A tryptophan at the start of a short helix is the landmark of this site on the soluble lytic murein transglycosylase-like protein from Burkholderiales. To one side lies a helix bearing a tyrosine and several charged residues, and to the other a patch of asparagines and aliphatic side chains. The binder is a 65-residue minibinder that lays two helices across this surface. All structures here are models, and every verdict on binding is a prediction drawn from the modeled interface, not a measurement.

Target sequence: MNRISLIAFSGAIATAAAHAQPALNARPETVHTPNTCLLQAASYHGVNPLILRAIVYHESRDNPNLVLRNTNGTEDLGLAGLNTVHLAELARYGIRREQLLDGCVNMYVAAWHLRKQVSQYGNTWTAVGSYHSKTPVHRDRYAKQIYDVLLAWRAVP

Starting binder: MISEEVDEKMDRMIEITKKLEENAKAGPENAKYSKEEVKKLRKEADKLRKEVDEKFYEPLQQLLI

The predicted pose of the binder on its target:
């Protein structure tokens, strides 16, 4: 499976069972901007787009080419800081390391990763923190960091 | 202010999870908190998590309509 299959899954009815893909209203003029891809990725995977946007800002300050090397030999890649530990699973979809430096691909994979946390923990700050870490102190600290980004943007109730 | 309240609750949650991590790493012979105190701290953290979800996460979802 390849990157085209992932995009086709988001932009086409390649599988009639794509229940998390309710809207296929993407227009050519909106397909390839960072904000367009973010909104499409969030809609496709059924995650909150403001949370996803805040994760992207927090992880890379909107730099799709960011590469951070971790002490355990893994790397955090691109807009949403996706860890290379995910590459084994992503290979089934034709997504390799270099493609995570593509901003649109990165955001779709990030939404997929966030969706897994939301499926496990619900629409909660625990799910947001679990995007980063399952260790309670690191999880809760990350959730606060994302909250702080939203607060700074005045995206609060 | 709701934002101040949420911020304080999240900071307290972090403080609690740090205390519990340190206590667990110290082991039973060096633990600073009894089993009863750990149980109380966990209950407080769980309550705080529910409150911040209700006060901020749920309304945030509504702003996207």
């Amino acid at each position: 499976m390849n990157r085209i299959s992932l995009i086709a899954f988001s932009g086409a009815i390649a599988t009639a069972a794509a229940h998390a893909q309710p809207a296929l209203n993407a227009r050519p003029e909106t397909v390839h901007t960072p904000n367009t891809c973010l909104l499409q990725a969030a809609s496709y995977h059924g995650v909150n787009p403001l949370i996803l946007r805040a994760i992207v800002y927090h992880e890379s300050r909107d730099n799709p080419n960011l590469v951070l090397r971790n002490t355990n030999g893994t790397e955090d890649l691109g807009l949403a800081g996706l860890n290379t530990v995910h590459l084994a699973e992503l290979a089934r979809y034709g997504i390799r390391r270099e493609q995570l430096l593509d901003g649109c691909v990165n955001m779709y994979v990030a939404a997929w990763h966030l969706r897994k946390q939301v499926s496990q923990y619900g629409n909660t700050w625990t799910a947001v923190g679990s995007y980063h870490s399952k260790t309670p102190v690191h999880r809760d600290r990350y959730a606060k960091q994302i909250y702080d980004v939203l607060l700074a943007w005045r995206a609060v109730p | 202010m709701i934002s101040e309240e949420v911020d304080e609750k999240m900071d307290r949650m972090i403080e609690i999870t740090k205390k519990l991590e340190e206590n667990a790493k110290a082991g039973p012979e060096n633990a600073k908190y009894s089993k009863e105190e750990v149980k109380k701290l966990r209950k407080e953290a769980d309550k705080l998590r529910k409150e911040v979800d209700e006060k901020f996460y749920e309304p945030l979802q509504q702003l996207l309509i």

The tryptophan is the target's Trp125. Replacements are always made in the binder, and each trial is compared with the baseline, the best design up to that point.

## Trial 1: Arg49→His

Arg49, on the binder's second helix, forms a salt bridge with the target's Asp140 while lying near the like charge of its Arg139. With histidine there, predicted affinity falls, and the starting design remains the baseline. The variant cannot be placed reliably on the target. A shorter, mostly neutral side chain would give up the salt bridge, which may matter in this particular design.

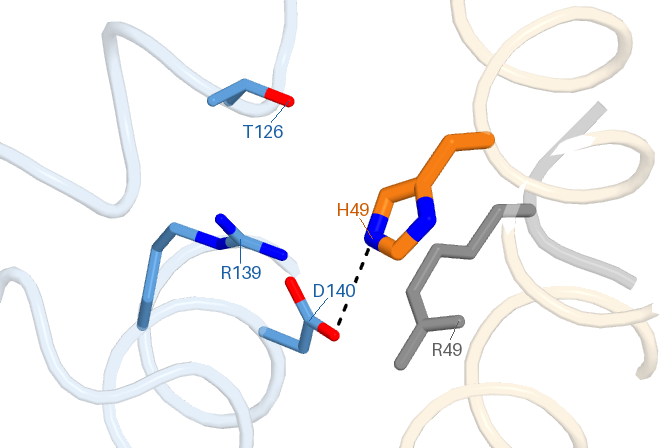
Arg49→His beside the target's Thr126, Arg139 and Asp140, with the old side chain gray, the new one orange and target residues blue. The close-ups each come from a single predicted structure, whose polar contacts are dashed; the description keeps to bonds found in a majority of the models.

## Trial 2: Thr17→Asp

Thr17, on the first helix, rests against the target's Pro136 and Val137. Aspartate is expected to reduce affinity and is not kept. No dependable pose emerges, so the cause of the loss in this background is unresolved.

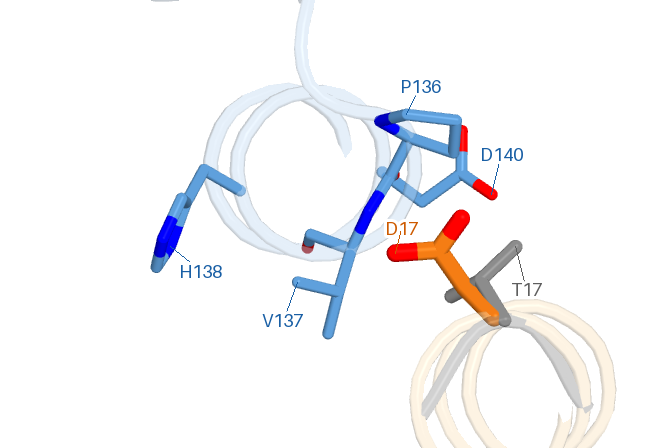
Thr17→Asp with the target's Pro136, Val137, His138 and Asp140.

## Trial 3: Val6→Ala

Val6, early in the first helix, leans on the target's Tyr147. Alanine brings a predicted gain, and the variant becomes the baseline.

Ala6 still touches the tyrosine, while other contacts shift. The binder's Ile2 reaches the target's Pro157, and its Leu60 takes over from Phe56 against the target's Trp125. The binder's Ser3 loses a backbone hydrogen bond to that tyrosine. Alanine is small and favors helices, so it plausibly lets the binder settle more comfortably against the ring.

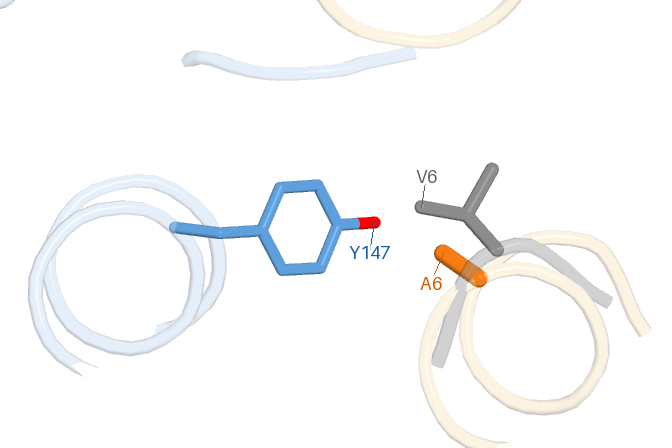
Val6→Ala next to the target's Tyr147.

## Trial 4: Tyr57→Trp

Tyr57, on the second helix, nestles among the target's Ile51, Asn123, Thr124, Trp125 and Val128. Predicted affinity falls sharply with tryptophan, and the tyrosine stays. The model finds no convincing arrangement for the complex, perhaps because the double ring is too bulky for so enclosed a position.

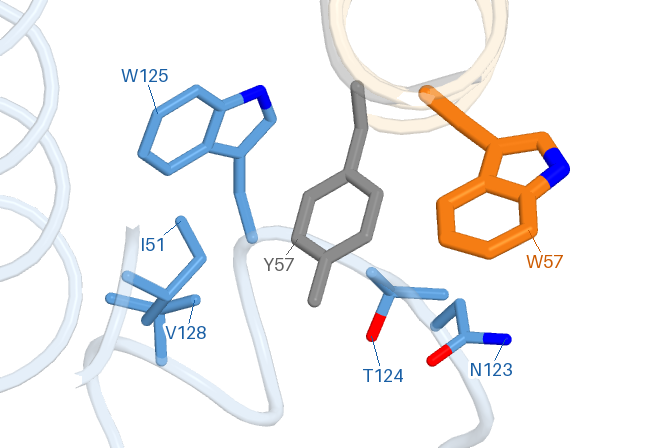
Tyr57→Trp among the target's Ile51, Asn123, Thr124, Trp125 and Val128.

## Trial 5: Leu64→Tyr

Leu64, in the binder's C-terminal tail, covers the target's Asn48 and Pro49. The tyrosine variant comes out behind in the prediction and is dropped.

Tyr64 keeps those neighbors and also touches the target's Val47, hydrogen bonding to its backbone. Elsewhere, the binder's Ile2 and Leu60 trade the target's Pro157 and Trp125 for its Leu151 and Leu50. Accommodating the ring may shift the whole binder, at a cost the new hydrogen bond does not repay.

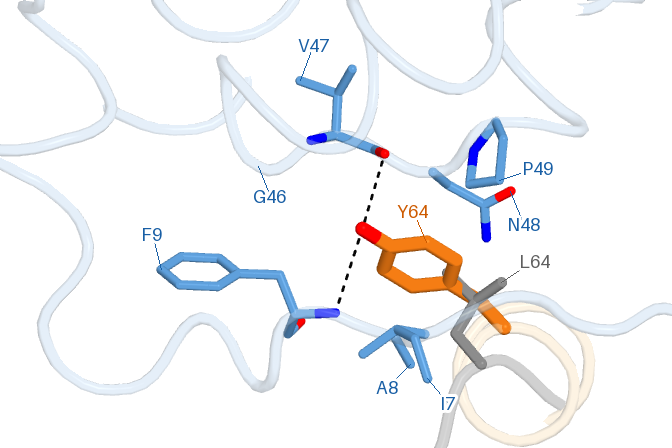
Leu64→Tyr near the target's Val47, Asn48 and Pro49.

## Trial 6: Arg49→His

The same replacement is now made with Ala6 present, where Arg49 still pairs with the target's Asp140 next to its Arg139. Predicted affinity is essentially unchanged, and the baseline stands. His49 only grazes the target's Thr126, Arg139 and Asp140. Losing an attraction and a repulsion together may roughly balance here, and the contrast with trial 1 suggests that the balance depends on the rest of the binder.

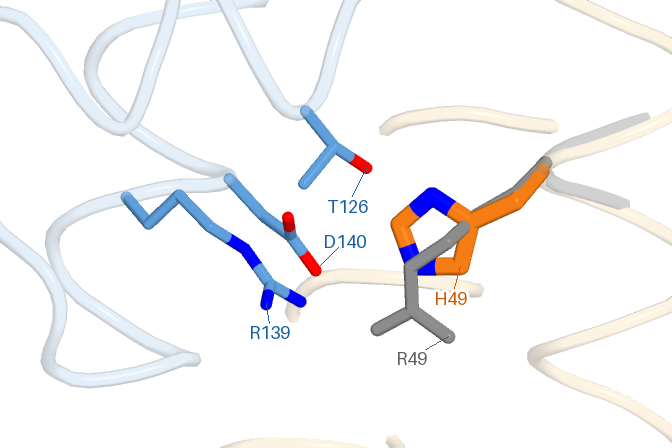
Arg49→His with the target's Thr126, Arg139 and Asp140.

## Trial 7: Leu64→Gln

Glutamine takes the place of the leucine lying over the target's Asn48 and Pro49. The result is a large predicted loss, so Leu64 is retained. No trustworthy pose is obtained, but a polar amide is probably a poor cover for the nonpolar ring of a proline.

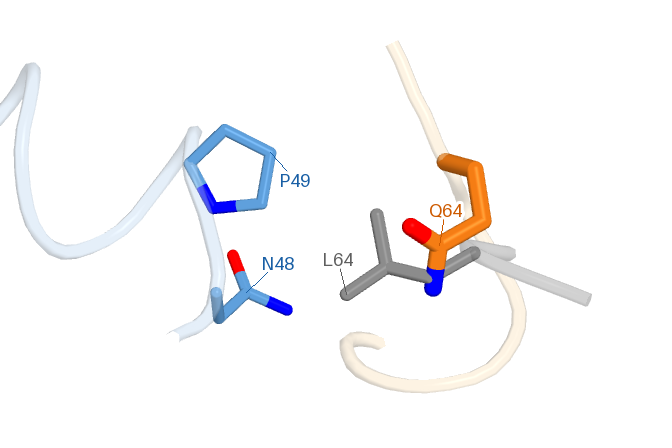
Leu64→Gln beside the target's Asn48 and Pro49.

## Trial 8: Arg49→Gln

The arginine bridging to the target's Asp140, close to its Arg139, is exchanged for a neutral amide. Predicted affinity is much lower, and the baseline holds. The binder's placement becomes uncertain. Loss of the salt bridge cannot be the whole reason, since histidine gives it up harmlessly on this same baseline.

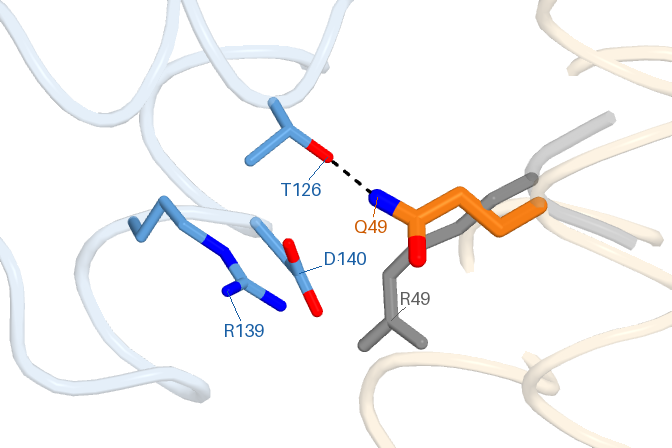
Arg49→Gln facing the target's Thr126, Arg139 and Asp140.

## Trial 9: Ile14→Val + Phe56→Glu + Gln61→Glu

Ile14, on the first helix, lies against the target's Asp140, Arg141 and Lys144. On the second helix, Phe56 meets the target's Tyr147, and Gln61 hydrogen bonds to the target's Asn48 while touching its Asn123. The combination comes out far behind in the prediction and is discarded.

The complex has no well-defined pose. Putting a carboxylate in place of an aromatic contact is a likely liability, although the individual effects cannot be separated.

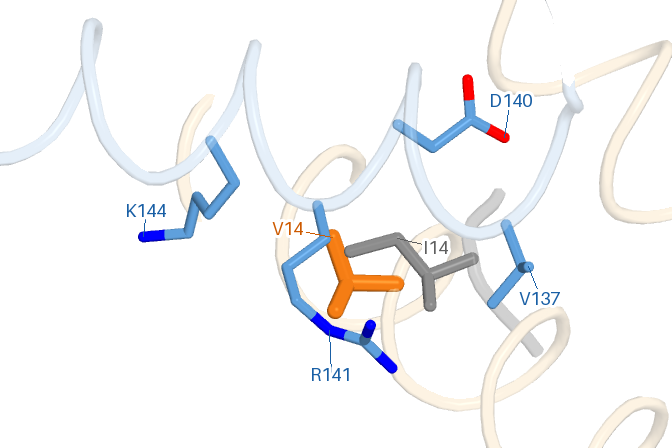
Ile14→Val with the target's Val137, Asp140, Arg141 and Lys144.

## Trial 10: Ile2→Leu + Met13→Ile + Arg49→His

Ile2 touches the target's Pro157, Met13 only brushes its Asp140, and Arg49 forms the salt bridge to that same aspartate. Predicted affinity rises, and all three replacements enter the baseline.

Leu2 keeps the proline contact, Ile13 now sits firmly against the aspartate, and His49 makes only glancing contact. Because histidine alone is neutral in trial 6, the gain probably involves the first helix, perhaps through closer packing. No single replacement can be credited.

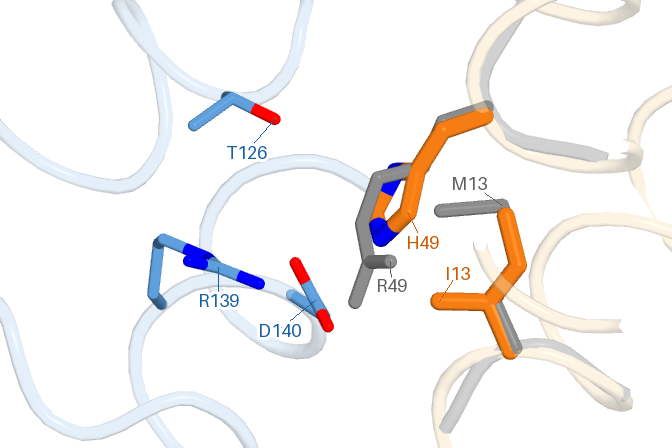
Arg49→His and Met13→Ile around the target's Thr126, Arg139 and Asp140.

## Trial 11: Met10→Phe + Asp11→Tyr + Glu21→Ser

All three positions are on the first helix. Met10 fits among the target's Trp125, Lys144 and Tyr147, Asp11 forms a salt bridge with that lysine, and Glu21 skims the target's Thr135 and Val137. Predicted affinity stays about level, so none is adopted.

Phe10 keeps methionine's partners and adds the target's Ala143, while the binder's Phe56 regains the target's Trp125. Tyr11 touches the lysine without a salt bridge, and Ser21 makes no lasting contact. Extra packing may offset the lost charge pair.

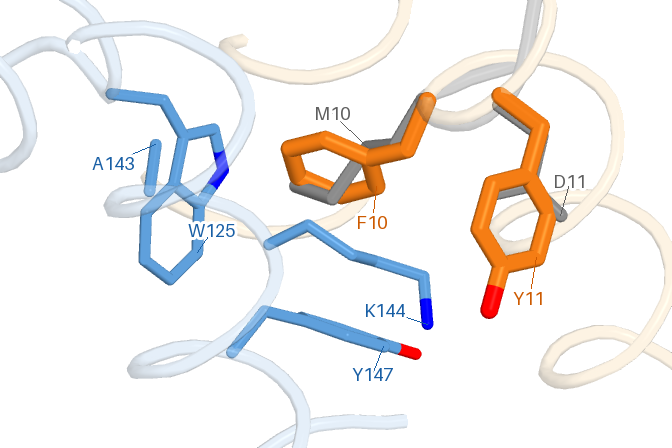
Met10→Phe and Asp11→Tyr with the target's Trp125, Ala143, Lys144 and Tyr147.

## Trial 12: Ile14→Lys

Ile14 is cradled by the target's Asp140, Arg141 and Lys144. Lysine is expected to reduce affinity greatly, and it is rejected. The model yields no reliable pose. Although the neighbors are charged, the arginine and lysine have hydrocarbon stems that suit isoleucine, and their positive tips would probably repel an incoming lysine.

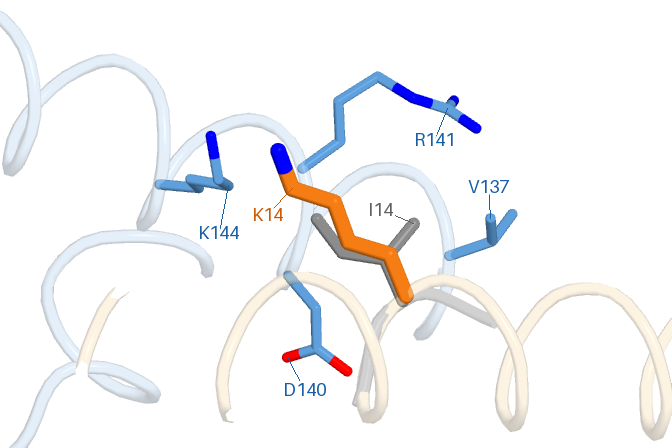
Ile14→Lys among the target's Val137, Asp140, Arg141 and Lys144.

## Trial 13: Tyr57→Trp

In the current baseline, Tyr57 lies along the target's Asn123, Thr124 and Trp125. Tryptophan again produces a large predicted loss and is set aside. As in trial 4, the binder cannot be positioned with confidence, which strengthens the inference that the larger ring does not fit.

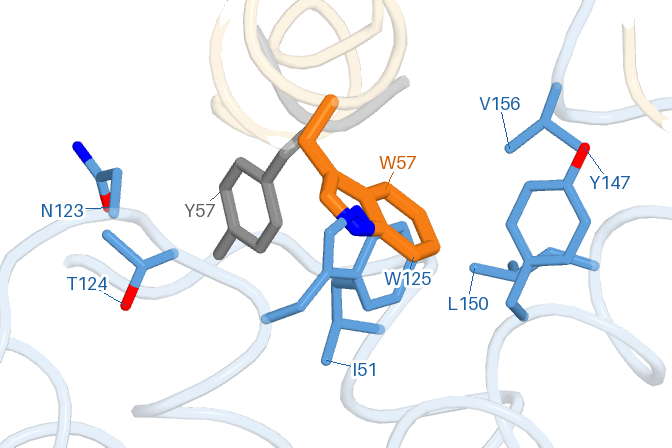
Tyr57→Trp near the target's Ile51, Asn123, Thr124 and Trp125.

## Trial 14: Leu64→Ile

The leucine over the target's Asn48 and Pro49 is swapped for its isomer. The two designs are about even in the prediction, and Leu64 remains. Ile64 preserves those contacts and also reaches the target's Leu50. Taken with the tyrosine and glutamine results, this suggests a preference for a medium-sized aliphatic side chain, with some freedom in its branching.

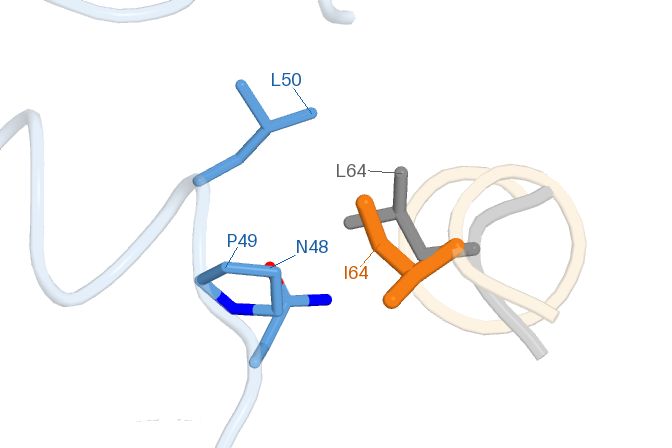
Leu64→Ile against the target's Asn48, Pro49 and Leu50.

## Trial 15: Ala6→Val + Asp53→Gln + Lys55→Ile

Ala6 contacts the target's Tyr147. On the second helix, Asp53 touches the target's Thr124 and hydrogen bonds to the backbone of its Trp125, while Lys55 just reaches its Pro157. Predicted affinity falls steeply, leaving the baseline as it is.

No credible pose results. The set undoes the replacement from trial 3 and removes a carboxylate well suited to accepting a backbone hydrogen bond at the start of a helix. Either could contribute, as could Ile55.

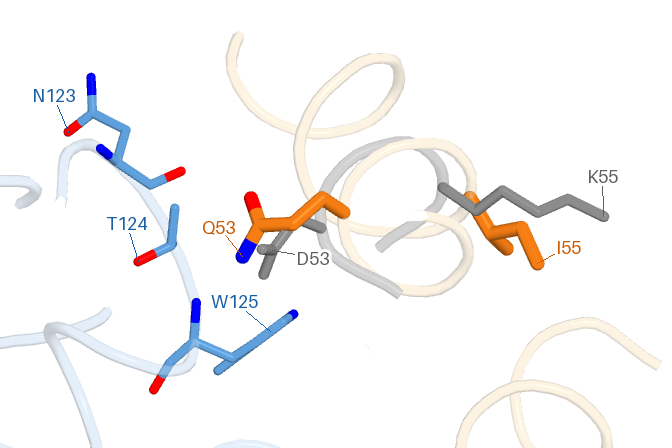
Asp53→Gln and Lys55→Ile, shown with the target's Asn123, Thr124 and Trp125.

## Trial 16: Phe56→Lys

Phe56 rests against the ring of the target's Tyr147. With lysine, predicted affinity is far lower, so the phenylalanine is kept. The variant has no settled pose. Trial 9 also puts a charge here, but this replacement stands alone and gives clearer reason to think the position needs a nonpolar side chain.

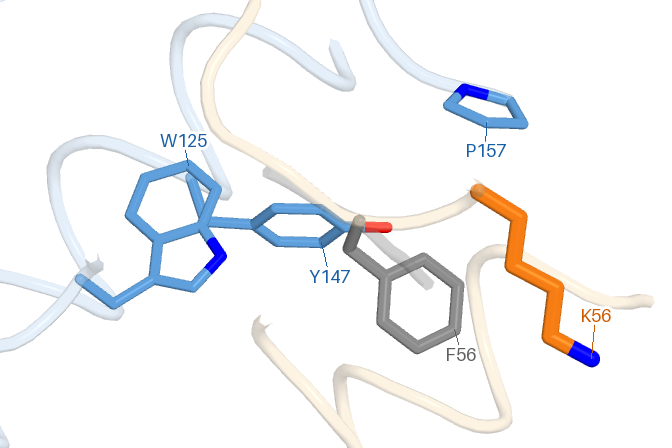
Phe56→Lys with the target's Trp125, Tyr147 and Pro157.

## Trial 17: Lys18→Arg + Lys55→Asn + Tyr57→Phe

Lys18, on the first helix, and Lys55 make only slight contact with the target's Val137 and Pro157, respectively. Tyr57 adjoins the target's Asn123, Thr124 and Trp125. Together the replacements give a large predicted loss and are not carried forward.

Arg18 lies near the like charge of the target's Arg141, and Asn55 remains peripheral. Phe57 keeps tyrosine's partners and adds the target's Ile51, while the binder's Leu2 leaves the target's Pro157. Repulsion or the missing hydroxyl might be responsible, but these modest changes do not readily explain so large a drop.

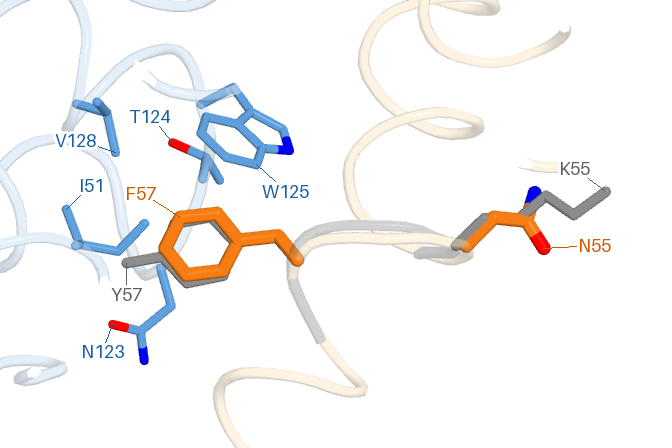
Tyr57→Phe and Lys55→Asn, shown with the target's Ile51, Asn123, Thr124, Trp125 and Val128.

## Trial 18: Leu2→Phe + Glu21→Ala + Gln61→Tyr

Leu2 meets the target's Pro157, and Glu21 lightly touches its Thr135 and Val137. Gln61 hydrogen bonds to the target's Asn48 beside its Asn123. This variant comes out far behind in the prediction, and the baseline is unchanged. Its pose is undetermined. The new rings may crowd the interface, or glutamine's hydrogen bond may be missed, but neither effect is isolated.

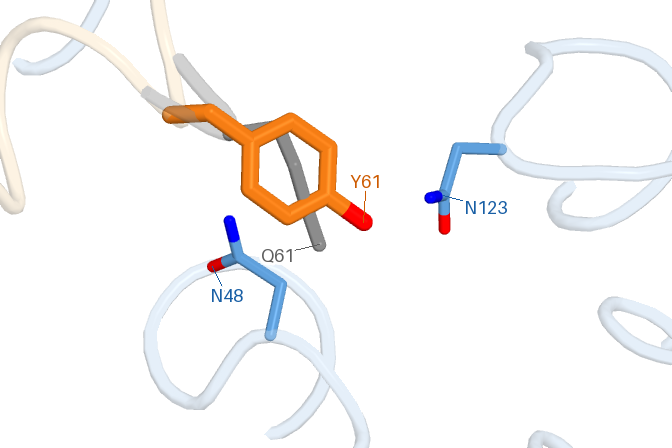
Gln61→Tyr beside the target's Asn48 and Asn123.

## Trial 19: Thr17→Asp

Thr17 still lies against the target's Pro136 and Val137, as in trial 2, but the binder now carries Leu2, Ala6, Ile13 and His49. Predicted affinity rises sharply, and the variant becomes the baseline.

Asp17 keeps both contacts, despite approaching the like charge of the target's Asp140. The binder's Lys18 now rests on the target's Val137, near the positive Arg141 of the same chain, and the binder's Phe56 gains the target's Pro157. A small reseating of the binder may help, but the contacts do not explain why the same replacement has opposite effects in two backgrounds.

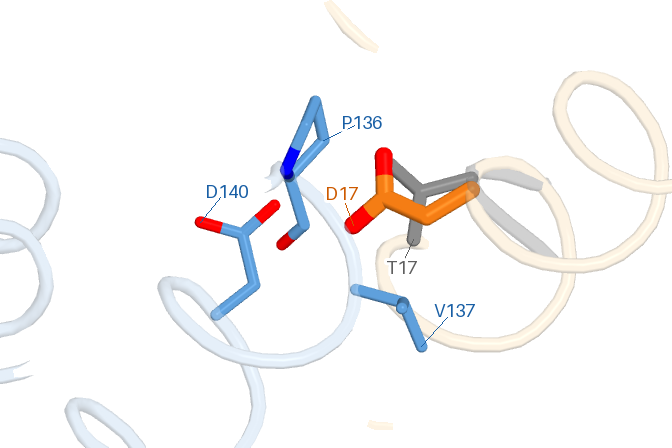
Thr17→Asp with the target's Pro136, Val137 and Asp140.

## The resulting design

The best design overall is that of trial 19, carrying Ile2→Leu + Val6→Ala + Met13→Ile + Thr17→Asp + Arg49→His. Its interface is modeled with confidence, and its predicted affinity is much higher than that of the starting binder.

Final binder: MLSEEADEKMDRIIEIDKKLEENAKAGPENAKYSKEEVKKLRKEADKLHKEVDEKFYEPLQQLLI

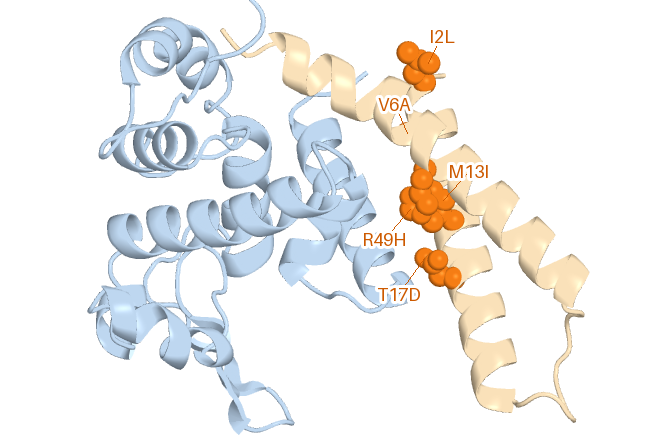
The whole final complex, with the target pale blue, the binder pale orange and side chains that differ from the start as orange spheres.

## What the target asks of a binder

Along the first helix, the predictions favor alanine over valine at binder position 6, against the target's Tyr147, and a nonpolar Ile14 amid the target's Asp140, Arg141 and Lys144. In the model, the binder's Met10 spans the target's Trp125 and Tyr147, while its Asp7 and Asp11 pair with the target's Lys144. Leu2 and Ile13 are favored as part of a set. Asp17 is favored, and His49 tolerated, only after other replacements, so both need judging in context.

Along the second helix and tail, the predictions favor keeping the binder's Phe56 against the target's Tyr147, Tyr57 beside the target's Trp125, and leucine or isoleucine at position 64 over the target's Pro49. The binder's Val52, Asp53 and Gln61 supply modeled hydrogen bonds, and its Leu60 adds nonpolar contact, though none is tested alone.

The replacements to avoid, by these predictions, are lysine at binder positions 14 and 56, tryptophan at 57, glutamine at 49, and glutamine or tyrosine at 64. On this surface the predictions favor well-fitted nonpolar and aromatic side chains, with no assured reward for added bulk or an extra hydrogen bond.